# Mutating a nanobody against a Sinomonas metallopeptidase family protein

Target, a metallopeptidase family protein from Sinomonas (possibly a single domain of it): MPAILPGSRTRGERFEDWVLDSADRLQEIRGNELEGVEYVVEEIPPGLEQILREGGRPPQGSVTRPTREEPARITVYRRVVETEAPSASEAQDLVHDVVVEYTAALLNVAPETLDPYYRGYR

Starting nanobody (VHH): EVQLVESGGGLVQPGGSLRLSCAASGGTISNAIMGWFRQAPGKEREFVAAISVGGVVTAYADSVKGRFTISADNSKNTAYLQMNSLKPEDTAVYYCAKRQRGGDYDWGQGTLVTVSS

Predicted starting complex, target first:
């Protein structure tokens, strides 16, 4: 990729990179607790229309607990995050918060317990 | 300089499987993030999967979750993409990529995967 252009990555490619960078950071802090966890980026959460009709707030992510055949999964909903964080810098910070929060939910701990430096991003 | 050489592409029928390999030289994949991207004709390059080699956490695009599995073998300095249940929309040139957290990718040359009857 030419060094003088925006990188080869589209906005969508950057989003998955932010997710994995956050997950990798948590794994470095917590060791093997996250071994095998899959992170997935989806555009919108399931049931979005129903959620909005009922006056709810769309989720920024979700947890799928592991089964015998499938690993644990953390899903991040790109359009929800991008709606709530319109700049790239804000979106990157929010992605980190979402990854920490839902990974903590998977592990049944408070986010601060999972990442001692977690304070939320502005 | 790190060099990445992909292999394992080819022609396969829908529902078939392929395993792509990405052998790295000139640098270790230890503690690196290894990724696979693909580009179909007339489309932008898109993310497929990535793995943090030291940590073995993974990320996948929604379009491939449950069908593709990324892995790495640090002793062979090689990353892999197992592609199962292939569909015609998976047809693309697949690129291996390597980076550090927060860094830019170094890219391989690409390997063509064609899924067609």
């Amino acid at each position: 990729m030419p060094a003088i252009l925006p990188g080869s990555r589209t906005r969508g490619e950057r989003f998955e990179d932010w997710v994995l960078d956050s997950a990798d950071r948590l794994q470095e802090i917590r060791g093997n607790e996250l071994e095998g966890v899959e992170y997935v980026v989806e555009e919108i959460p399931p049931g979005l229309e129903q959620i909005l009709r009922e006056g709810g707030r769309p989720p920024q992510g979700s947890v799928t607990r592991p089964t015998r055949e499938e690993p644990a999964r953390i899903t991040v909903y790109r359009r929800v995050v991008e709606t709530e964080a319109p700049s790239a810098s804000e979106a990157q910070d929010l992605v980190h918060d979402v990854v920490v929060e839902y990974t903590a939910a998977l592990l049944n701990v408070a986010p601060e317990t999972l990442d001692p430096y977690y304070r939320g991003y502005r | 300089e790190v060099q990445l050489v992909e292999s394992g592409g080819g022609l396969v029928q829908p529902g078939g499987s392929l395993r792509l390999s990405c052998a790295a030289s000139g640098g270790t994949i230890s503690n690196a993030i290894m990724g696979w991207f693909r580009q179909a004709p007339g489309k932008e390059r898109e993310f497929v999967a990535a793995i943090s080699v030291g940590g073995v956490v993974t990320a996948y695009a929604d379009s491939v979750k449950g069908r593709f599995t990324i892995s790495a073998d640090n002793s062979k300095n090689t990353a892999y993409l197992q592609m199962n249940s292939l569909k015609p929309e998976d047809t693309a040139v697949y690129y291996c990529a390597k980076r550090q957290r927060g860094g830019d990718y170094d890219w391989g040359q690409g390997t063509l995967v064609t899924v067609s009857s």

The site centered on an acidic helical face of the target, where E13, E16, D17, D21, D24 and E28 surrounded the nonpolar L20 and A23. Beside it, target residues E35 to Y39 ran from a loop into a strand. In the starting complex, the binder's CDR3 loop faced the acids with R99 and R101. Its CDR2 loop lay between helix and strand, with T58 pairing backbone to backbone with target V37 and Y39.

Every structure and binding effect described here was predicted by computation, not measured. Residues are numbered sequentially along each chain, without an antibody numbering scheme. Each trial mutated the binder's parent sequence, meaning the best design up to that point, and was compared with it.

## Trial 1: S52L/V57G/Y105R

Binder S52 and Y105 had hydrogen bonded to target D24 and D17, respectively, while V57 rested against target A23 and L34. Predicted binding was reduced, and the parent sequence was kept. The variant could not be placed reliably on the target, and the loss could not be assigned to any one mutation.

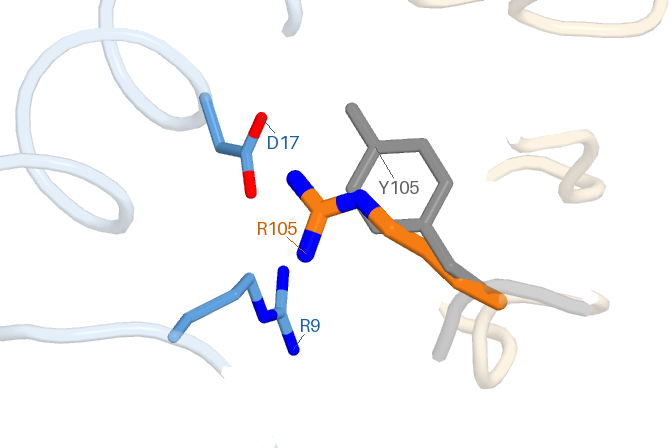
Y105R overlaid on the parent's pose near target R9 and D17, with the old side chain in gray, the new one in orange and target residues in blue. Dashes in these pictures mark polar contacts in a single prediction; the text counts only contacts that most of the models share.

## Trial 2: A32G/S52L/V57G

Binder A32, in CDR1, had no consistent target contact, whereas S52 touched target D24 and V57 touched target A23 and L34. By the model, this variant was less likely to bind, and it was dropped. Its position was uncertain. The added glycines may have loosened the loops, but no contacts were available to support that idea.

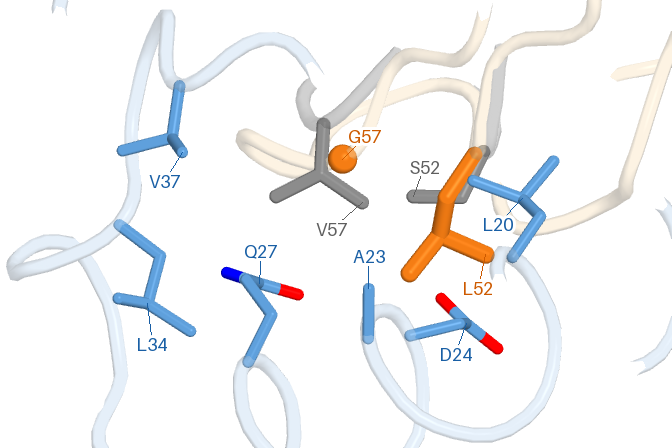
V57G and S52L overlaid on the parent's pose, with target L20, A23, D24, Q27, L34 and V37.

## Trial 3: S52A/T58Y/R101M

In the binder, S52 had hydrogen bonded to target D24, T58 had paired with the target strand, and R101 had formed salt bridges with target D24 and E28. The combination was predicted to destabilize the complex and was discarded. No dependable binding geometry emerged. Alanine and methionine cannot replace those polar side-chain bonds, a plausible cost, though the bulky tyrosine may also have contributed.

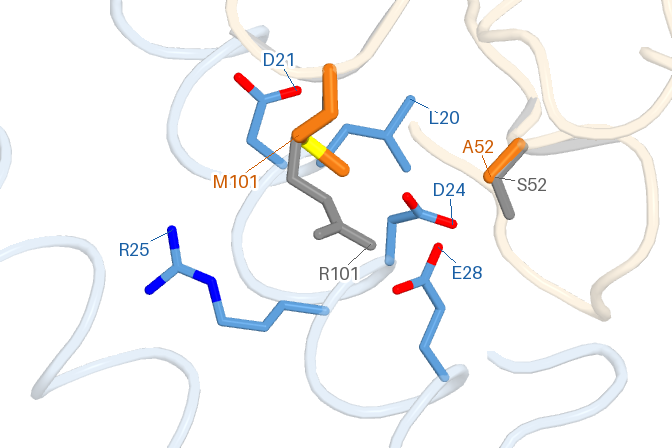
R101M and S52A overlaid on the parent's pose, with target L20, D21, D24, R25 and E28.

## Trial 4: D104G

Binder D104, in CDR3, had formed a salt bridge with R9 in a target loop. Glycine reduced predicted binding, so the starting design remained the parent sequence. The model did not settle on an orientation. Loss of the charge pair or extra flexibility in CDR3 could have been responsible.

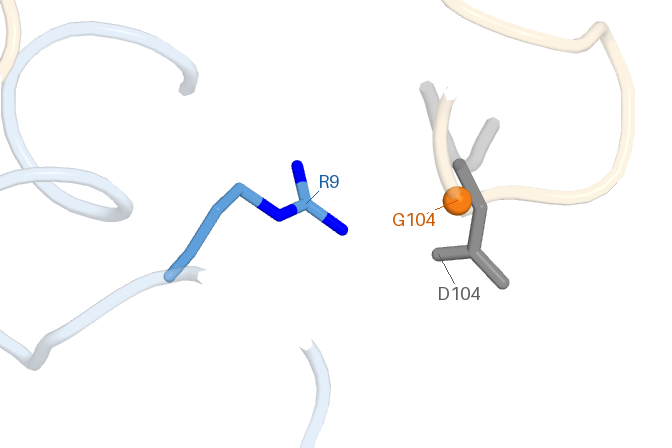
D104G overlaid on the parent's pose, beside target R9.

## Trial 5: S52L/V56R/Y105R

Binder S52 had hydrogen bonded to target D24, V56 had leaned on target E35, and Y105 had hydrogen bonded to target D17. Predicted binding was greatly improved, and this variant became the parent sequence.

L52 now lay against target L20, A23 and D24, and R105 formed a salt bridge with target D17. R56 kept the contact with target E35 and added a backbone hydrogen bond with target G36. Elsewhere, the backbone of binder G55 bonded to target Q27, while binder Y60 lost its backbone bond with target Y39 and binder D62 no longer pressed against target E42.

Leucine plausibly suited the helix's nonpolar patch, and arginine its acids, but no mutation was isolated. S52L and Y105R had also appeared in trial 1, with V57G in place of V56R, so the residues at 56 and 57 evidently mattered.

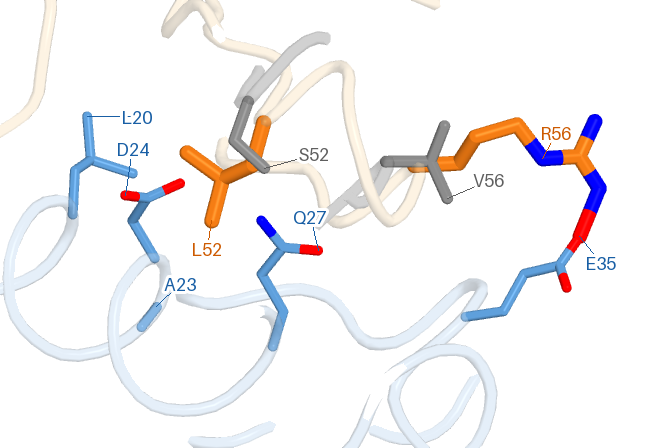
S52L and V56R, with target L20, A23, D24, Q27 and E35.

## Trial 6: R105L

Binder R105 had paired its charge with target D17. The leucine variant was less likely to bind, by the model, and was not kept. L105 found no lasting partner, and the binder adopted a different pose. This suggested that the salt bridge had helped orient the binder, something a nonpolar side chain could not do in the same way.

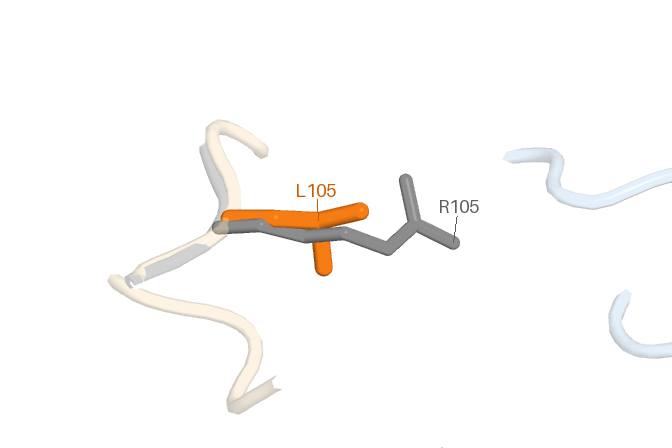
R105L with the parent overlaid on the new pose, and no target residue close enough to draw.

## Trial 7: L52H

Binder L52 had covered target L20, A23 and D24. Histidine was predicted to destabilize the complex severely, so leucine stayed. The variant had no reliable placement. A rigid, polar ring was probably a poor substitute for leucine on this partly hydrophobic patch.

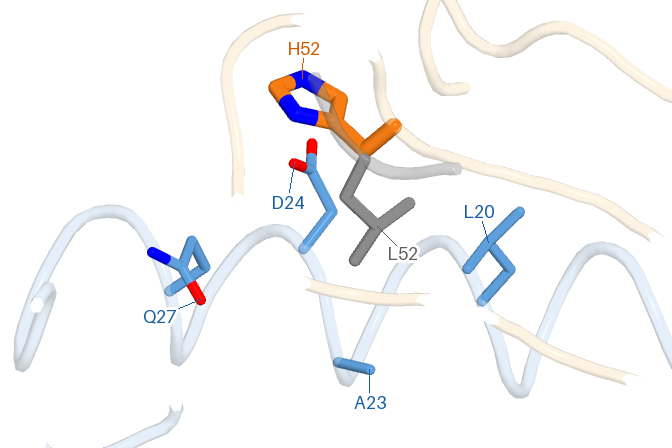
L52H, with target L20, A23, D24 and Q27.

## Trial 8: G102S

Binder G102, in CDR3, had hydrogen bonded through its backbone to target D21. Predicted binding was sharply reduced, and the mutation was dropped. The modelled complex was too uncertain to supply contacts. Glycine permits backbone angles that other residues disfavor, and the loop may have relied on that freedom.

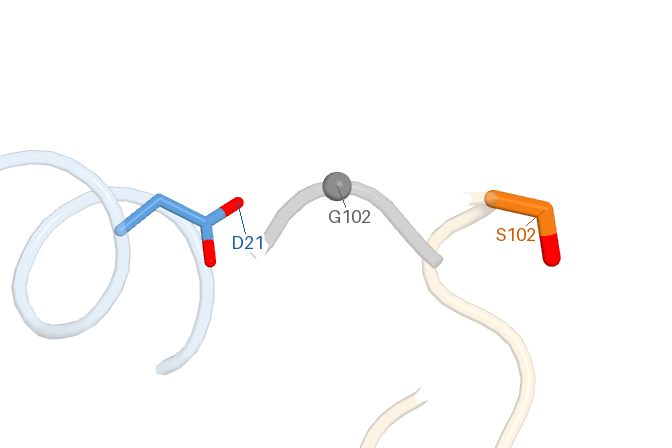
G102S overlaid on the parent's pose, beside target D21.

## Trial 9: G102K

The same binder glycine, with its backbone bond to target D21, was changed to lysine. The model rated this variant less likely to bind, by a smaller margin than serine, and glycine was retained. K102 preserved the backbone bond but gained no salt bridge, and binder A59 came against target Y39. The contacts did not explain the loss. A backbone preference for glycine would fit both substitutions better than simple crowding, since the larger residue cost less.

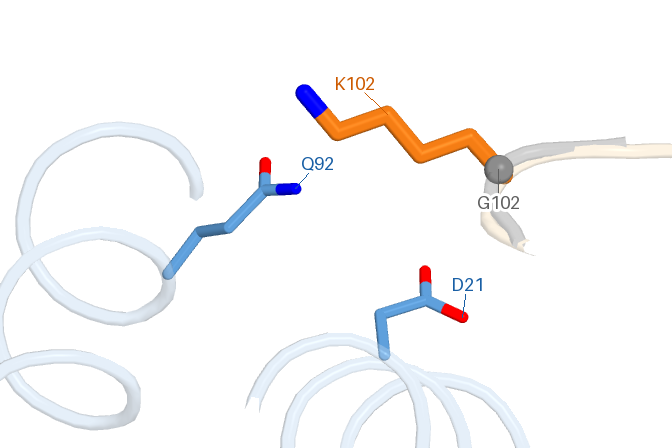
G102K, with target D21 and Q92.

## Trial 10: I33R

In this parent sequence, binder I33 of CDR1 had rested on target D24. Arginine greatly reduced predicted binding and was not carried forward.

R33 formed salt bridges with target D17 and D21 and touched target L20, while binder A59 and Y60 gained contact with target Y39. However, binder G55 and R56 lost their backbone bonds to target Q27 and G36, and binder R99 no longer lay against target D17. The new arginine may have competed for acids that R99 already served, shifting CDR2 as it did so.

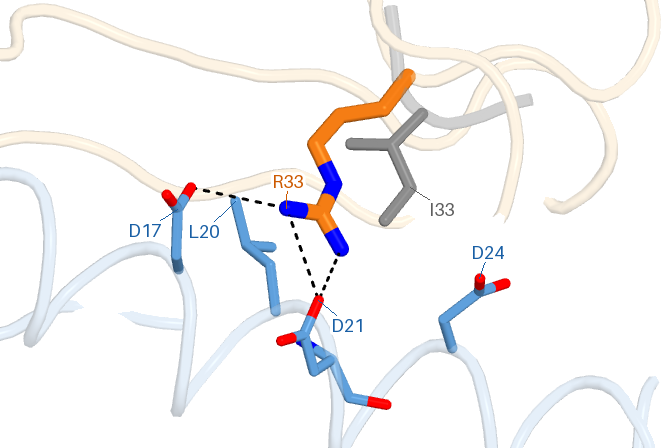
I33R, with target D17, L20, D21 and D24.

## Trial 11: G55R

The backbone of binder G55, in CDR2, had hydrogen bonded to target Q27. By the model, the arginine variant was far less likely to bind, and the parent sequence stood. R55 kept that bond, lay along target Q27 and formed a salt bridge with target D24. Binder A59 and Y60 also gained contact with target Y39, as did binder D62 with target E42. These gains left the result unexplained, though strain from replacing a loop glycine was one possibility.

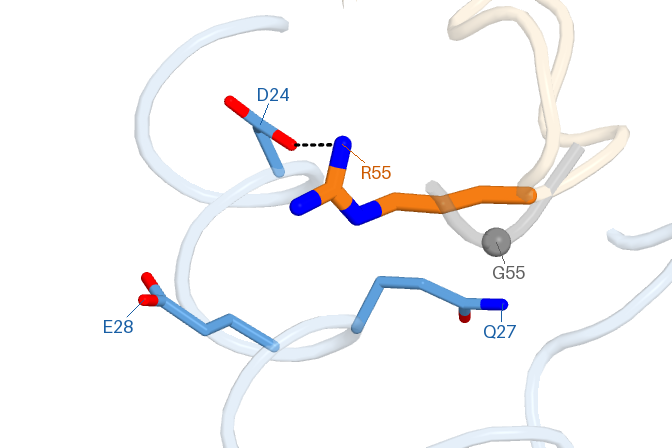
G55R, with target D24, Q27 and E28.

## Trial 12: A59P

Binder A59 had only grazed target L20 and Y39. Proline was predicted to destabilize the complex strongly and was rejected. No trustworthy pose resulted. Proline restricts the backbone and lacks an amide hydrogen, so it may have distorted the segment where neighboring binder T58 paired with the target strand.

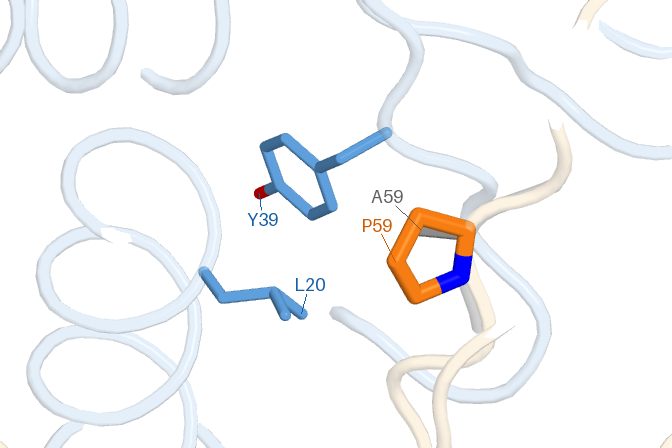
A59P, with target L20 and Y39.

## Trial 13: G55Y

Tyrosine replaced binder G55, whose backbone had bonded to target Q27. A large reduction in predicted binding followed, and glycine stayed. Y55 touched target Q27 without the hydrogen bond. Binder E44, V57 and A59 gained contacts with target T10, Q27 and Y39, respectively. Since both arginine and tyrosine fared badly despite added contacts, this position probably needed glycine's small size or backbone freedom.

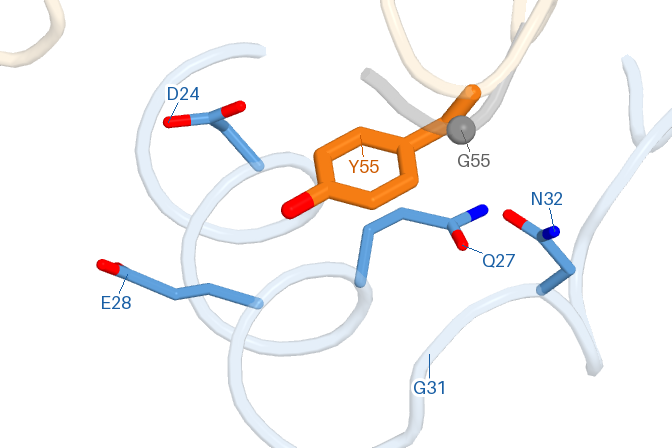
G55Y, with target D24, Q27, E28, G31 and N32.

## Trial 14: L52R

Binder L52 had sat against target L20, A23 and D24. With arginine there, predicted binding was reduced, and the variant was set aside. R52 formed a salt bridge with target D24 but gave up target L20 and A23. Binder V57 traded target L34 for Q27, and binder I33 and A59 reached target L20 and Y39, respectively. Together with L52H, this suggested that covering the nonpolar patch was worth more than offering the nearby acid a polar partner.

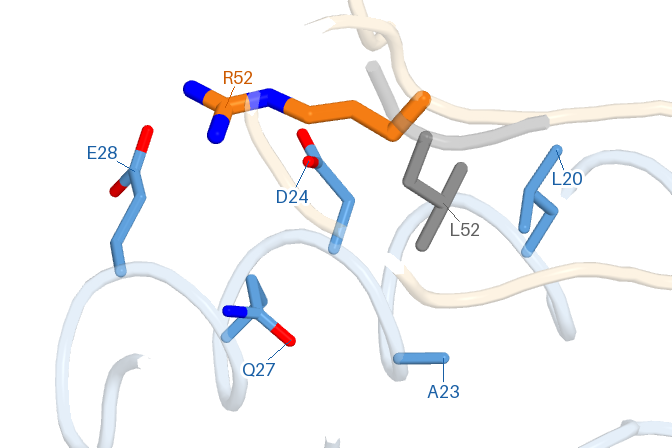
L52R, with target L20, A23, D24, Q27 and E28.

## Trial 15: R99L/R101L/G102E

Binder R99 had formed salt bridges with target D17 and D21, and R101 with target D24 and E28, while the G102 backbone bonded to target D21. The variant was much less likely to bind, by the model, and was discarded. The pose changed, neither leucine held a stable contact, and E102 paired with target R122, outside the original site. Removing positive charges and adding a negative one probably made CDR3 a poor match for the acidic helix, although the individual effects could not be separated.

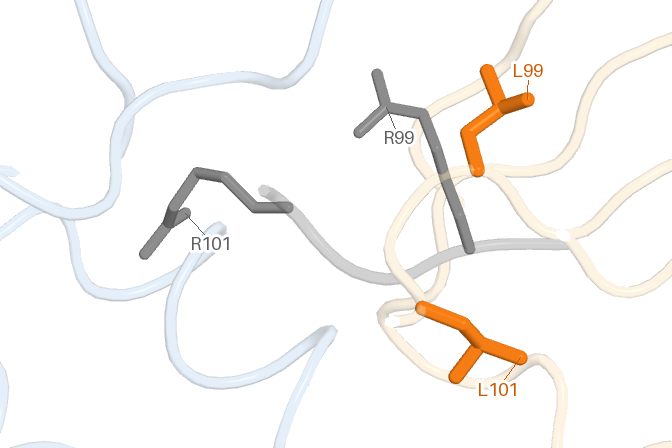
R101L and R99L with the parent overlaid on the new pose, and no target residue near enough to show.

## Trial 16: G54S

Binder G54, in CDR2, had made only glancing contact with target Q27. Serine was predicted to stabilize the complex and entered the parent sequence. S54 hydrogen bonded to target Q27, binder G55 gained a backbone bond with target G36, and binder Y95 touched target I4. A small hydroxyl side chain suits a glutamine partner, and it may also have steadied the loop.

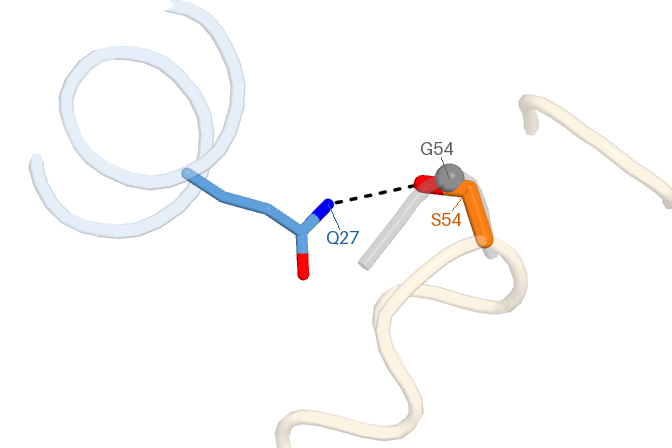
G54S, beside target Q27.

## Trial 17: V57G

Binder V57 had by now been resting against target L34 and Y39. Glycine improved predicted binding and was carried forward.

The G57 backbone hydrogen bonded to target Q27, while binder S54 and G55 lost their bonds to that residue. Binder I33 gained contact with target D24, and target E38 exchanged its contact with binder Y60 for a salt bridge with binder K65. Removing the branched side chain may have let CDR2 settle differently against the helix. V57G had also been part of the unfavorable combinations in trials 1 and 2, so its benefit either depended on the surrounding sequence or had been outweighed there.

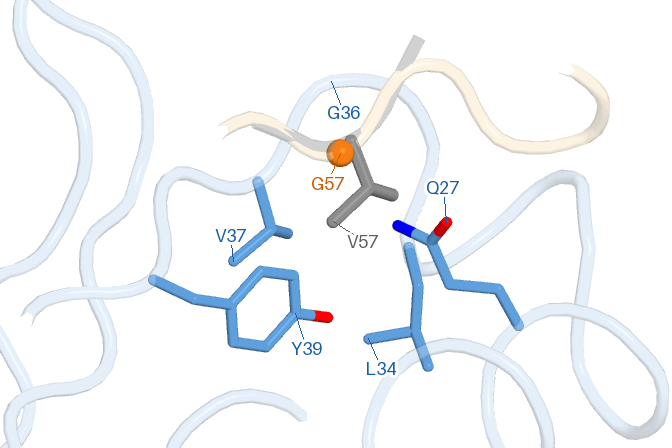
V57G, with target Q27, L34, G36, V37 and Y39.

## Trial 18: G57N/A59E/R101H

Binder G57 had bonded to target Q27, A59 had touched target L20, and R101 had stretched along the helix to form salt bridges with target D24 and E28. Predicted binding was greatly reduced, and none of the mutations was kept. The binder could not be positioned with confidence. Glutamate beside a leucine, a short histidine in place of arginine, and the loss of glycine were all plausible costs, but none was tested alone.

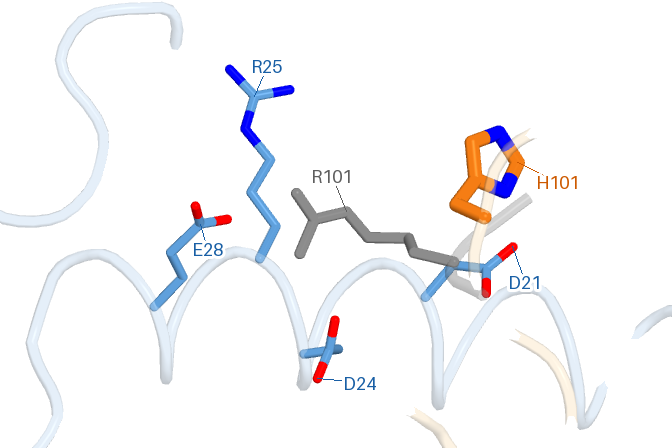
R101H overlaid on the parent's pose, with target D21, D24, R25 and E28.

## Trial 19: R105H

Binder R105 had maintained its salt bridge with target D17. The histidine variant was far less likely to bind, by the model, and arginine was retained. Its arrangement on the target remained unresolved. Histidine is shorter and mostly uncharged at neutral pH, so this result, like R105L, pointed to a preference for a long, positive side chain.

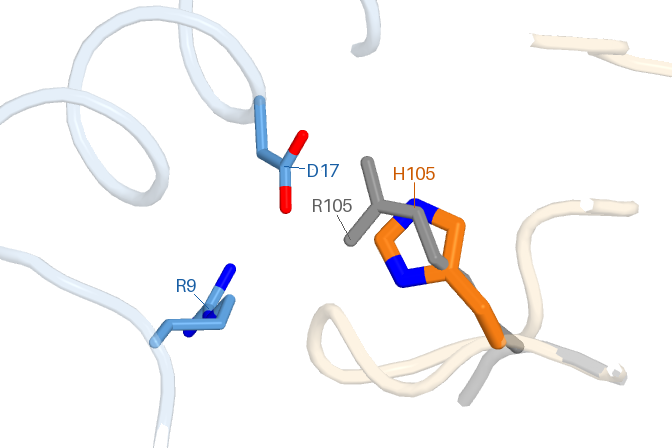
R105H overlaid on the parent's pose, with target R9 and D17.

## The resulting design

The best design came from trial 17 and carried S52L/G54S/V56R/V57G/Y105R. Its predicted binding was greatly improved over the start, and its interface was modelled with confidence.

Final sequence: EVQLVESGGGLVQPGGSLRLSCAASGGTISNAIMGWFRQAPGKEREFVAAILVSGRGTAYADSVKGRFTISADNSKNTAYLQMNSLKPEDTAVYYCAKRQRGGDRDWGQGTLVTVSS

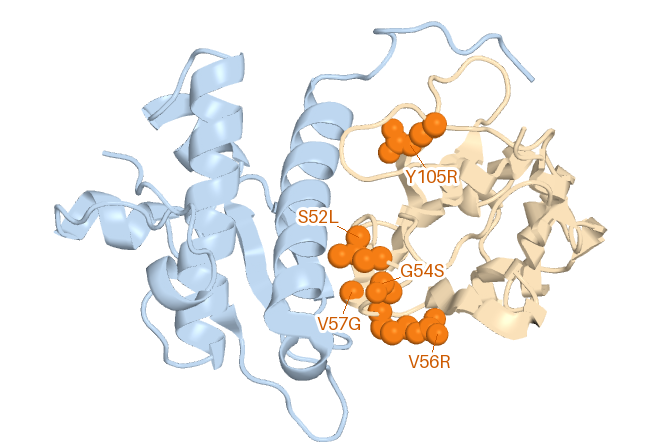
The whole final complex, with the target in pale blue, the binder in pale orange and side chains that differ from the start as orange spheres.

## What the target wants from a binder

The predictions favored long, positive side chains in CDR3 along the acidic helix: binder R99 at target D17 and D21, R101 at target D24 and E28, and R105 at target D17. Single mutations supported R105, whereas R99 and R101 were changed only in combinations. Binder D104 was preferred to glycine in the starting design, although its salt bridge was absent from the final interface.

In CDR2, they favored leucine at 52 over target L20 and A23, with small residues nearby: serine at 54, glycine at 55 and alanine at 59. Glycine at 57 helped once the other retained mutations were present. Backbone hydrogen bonds carried much of this region, joining binder G55, G57 and T58 to target G36, Q27 and V37/Y39, respectively. Binder R56 lay against target E35 but was never tested alone. Binder framework residues F37, R45, F47 and K65 completed the interface at target E13, E16 and E38, and were not varied.

The predictions disfavored replacing binder G55 or G102, placing histidine or arginine at 52, introducing proline at 59, and stripping positive charge from CDR3. They also disfavored adding arginine wherever an acid was within reach: at binder positions 33, 52 and 55, it formed new salt bridges and still reduced predicted binding.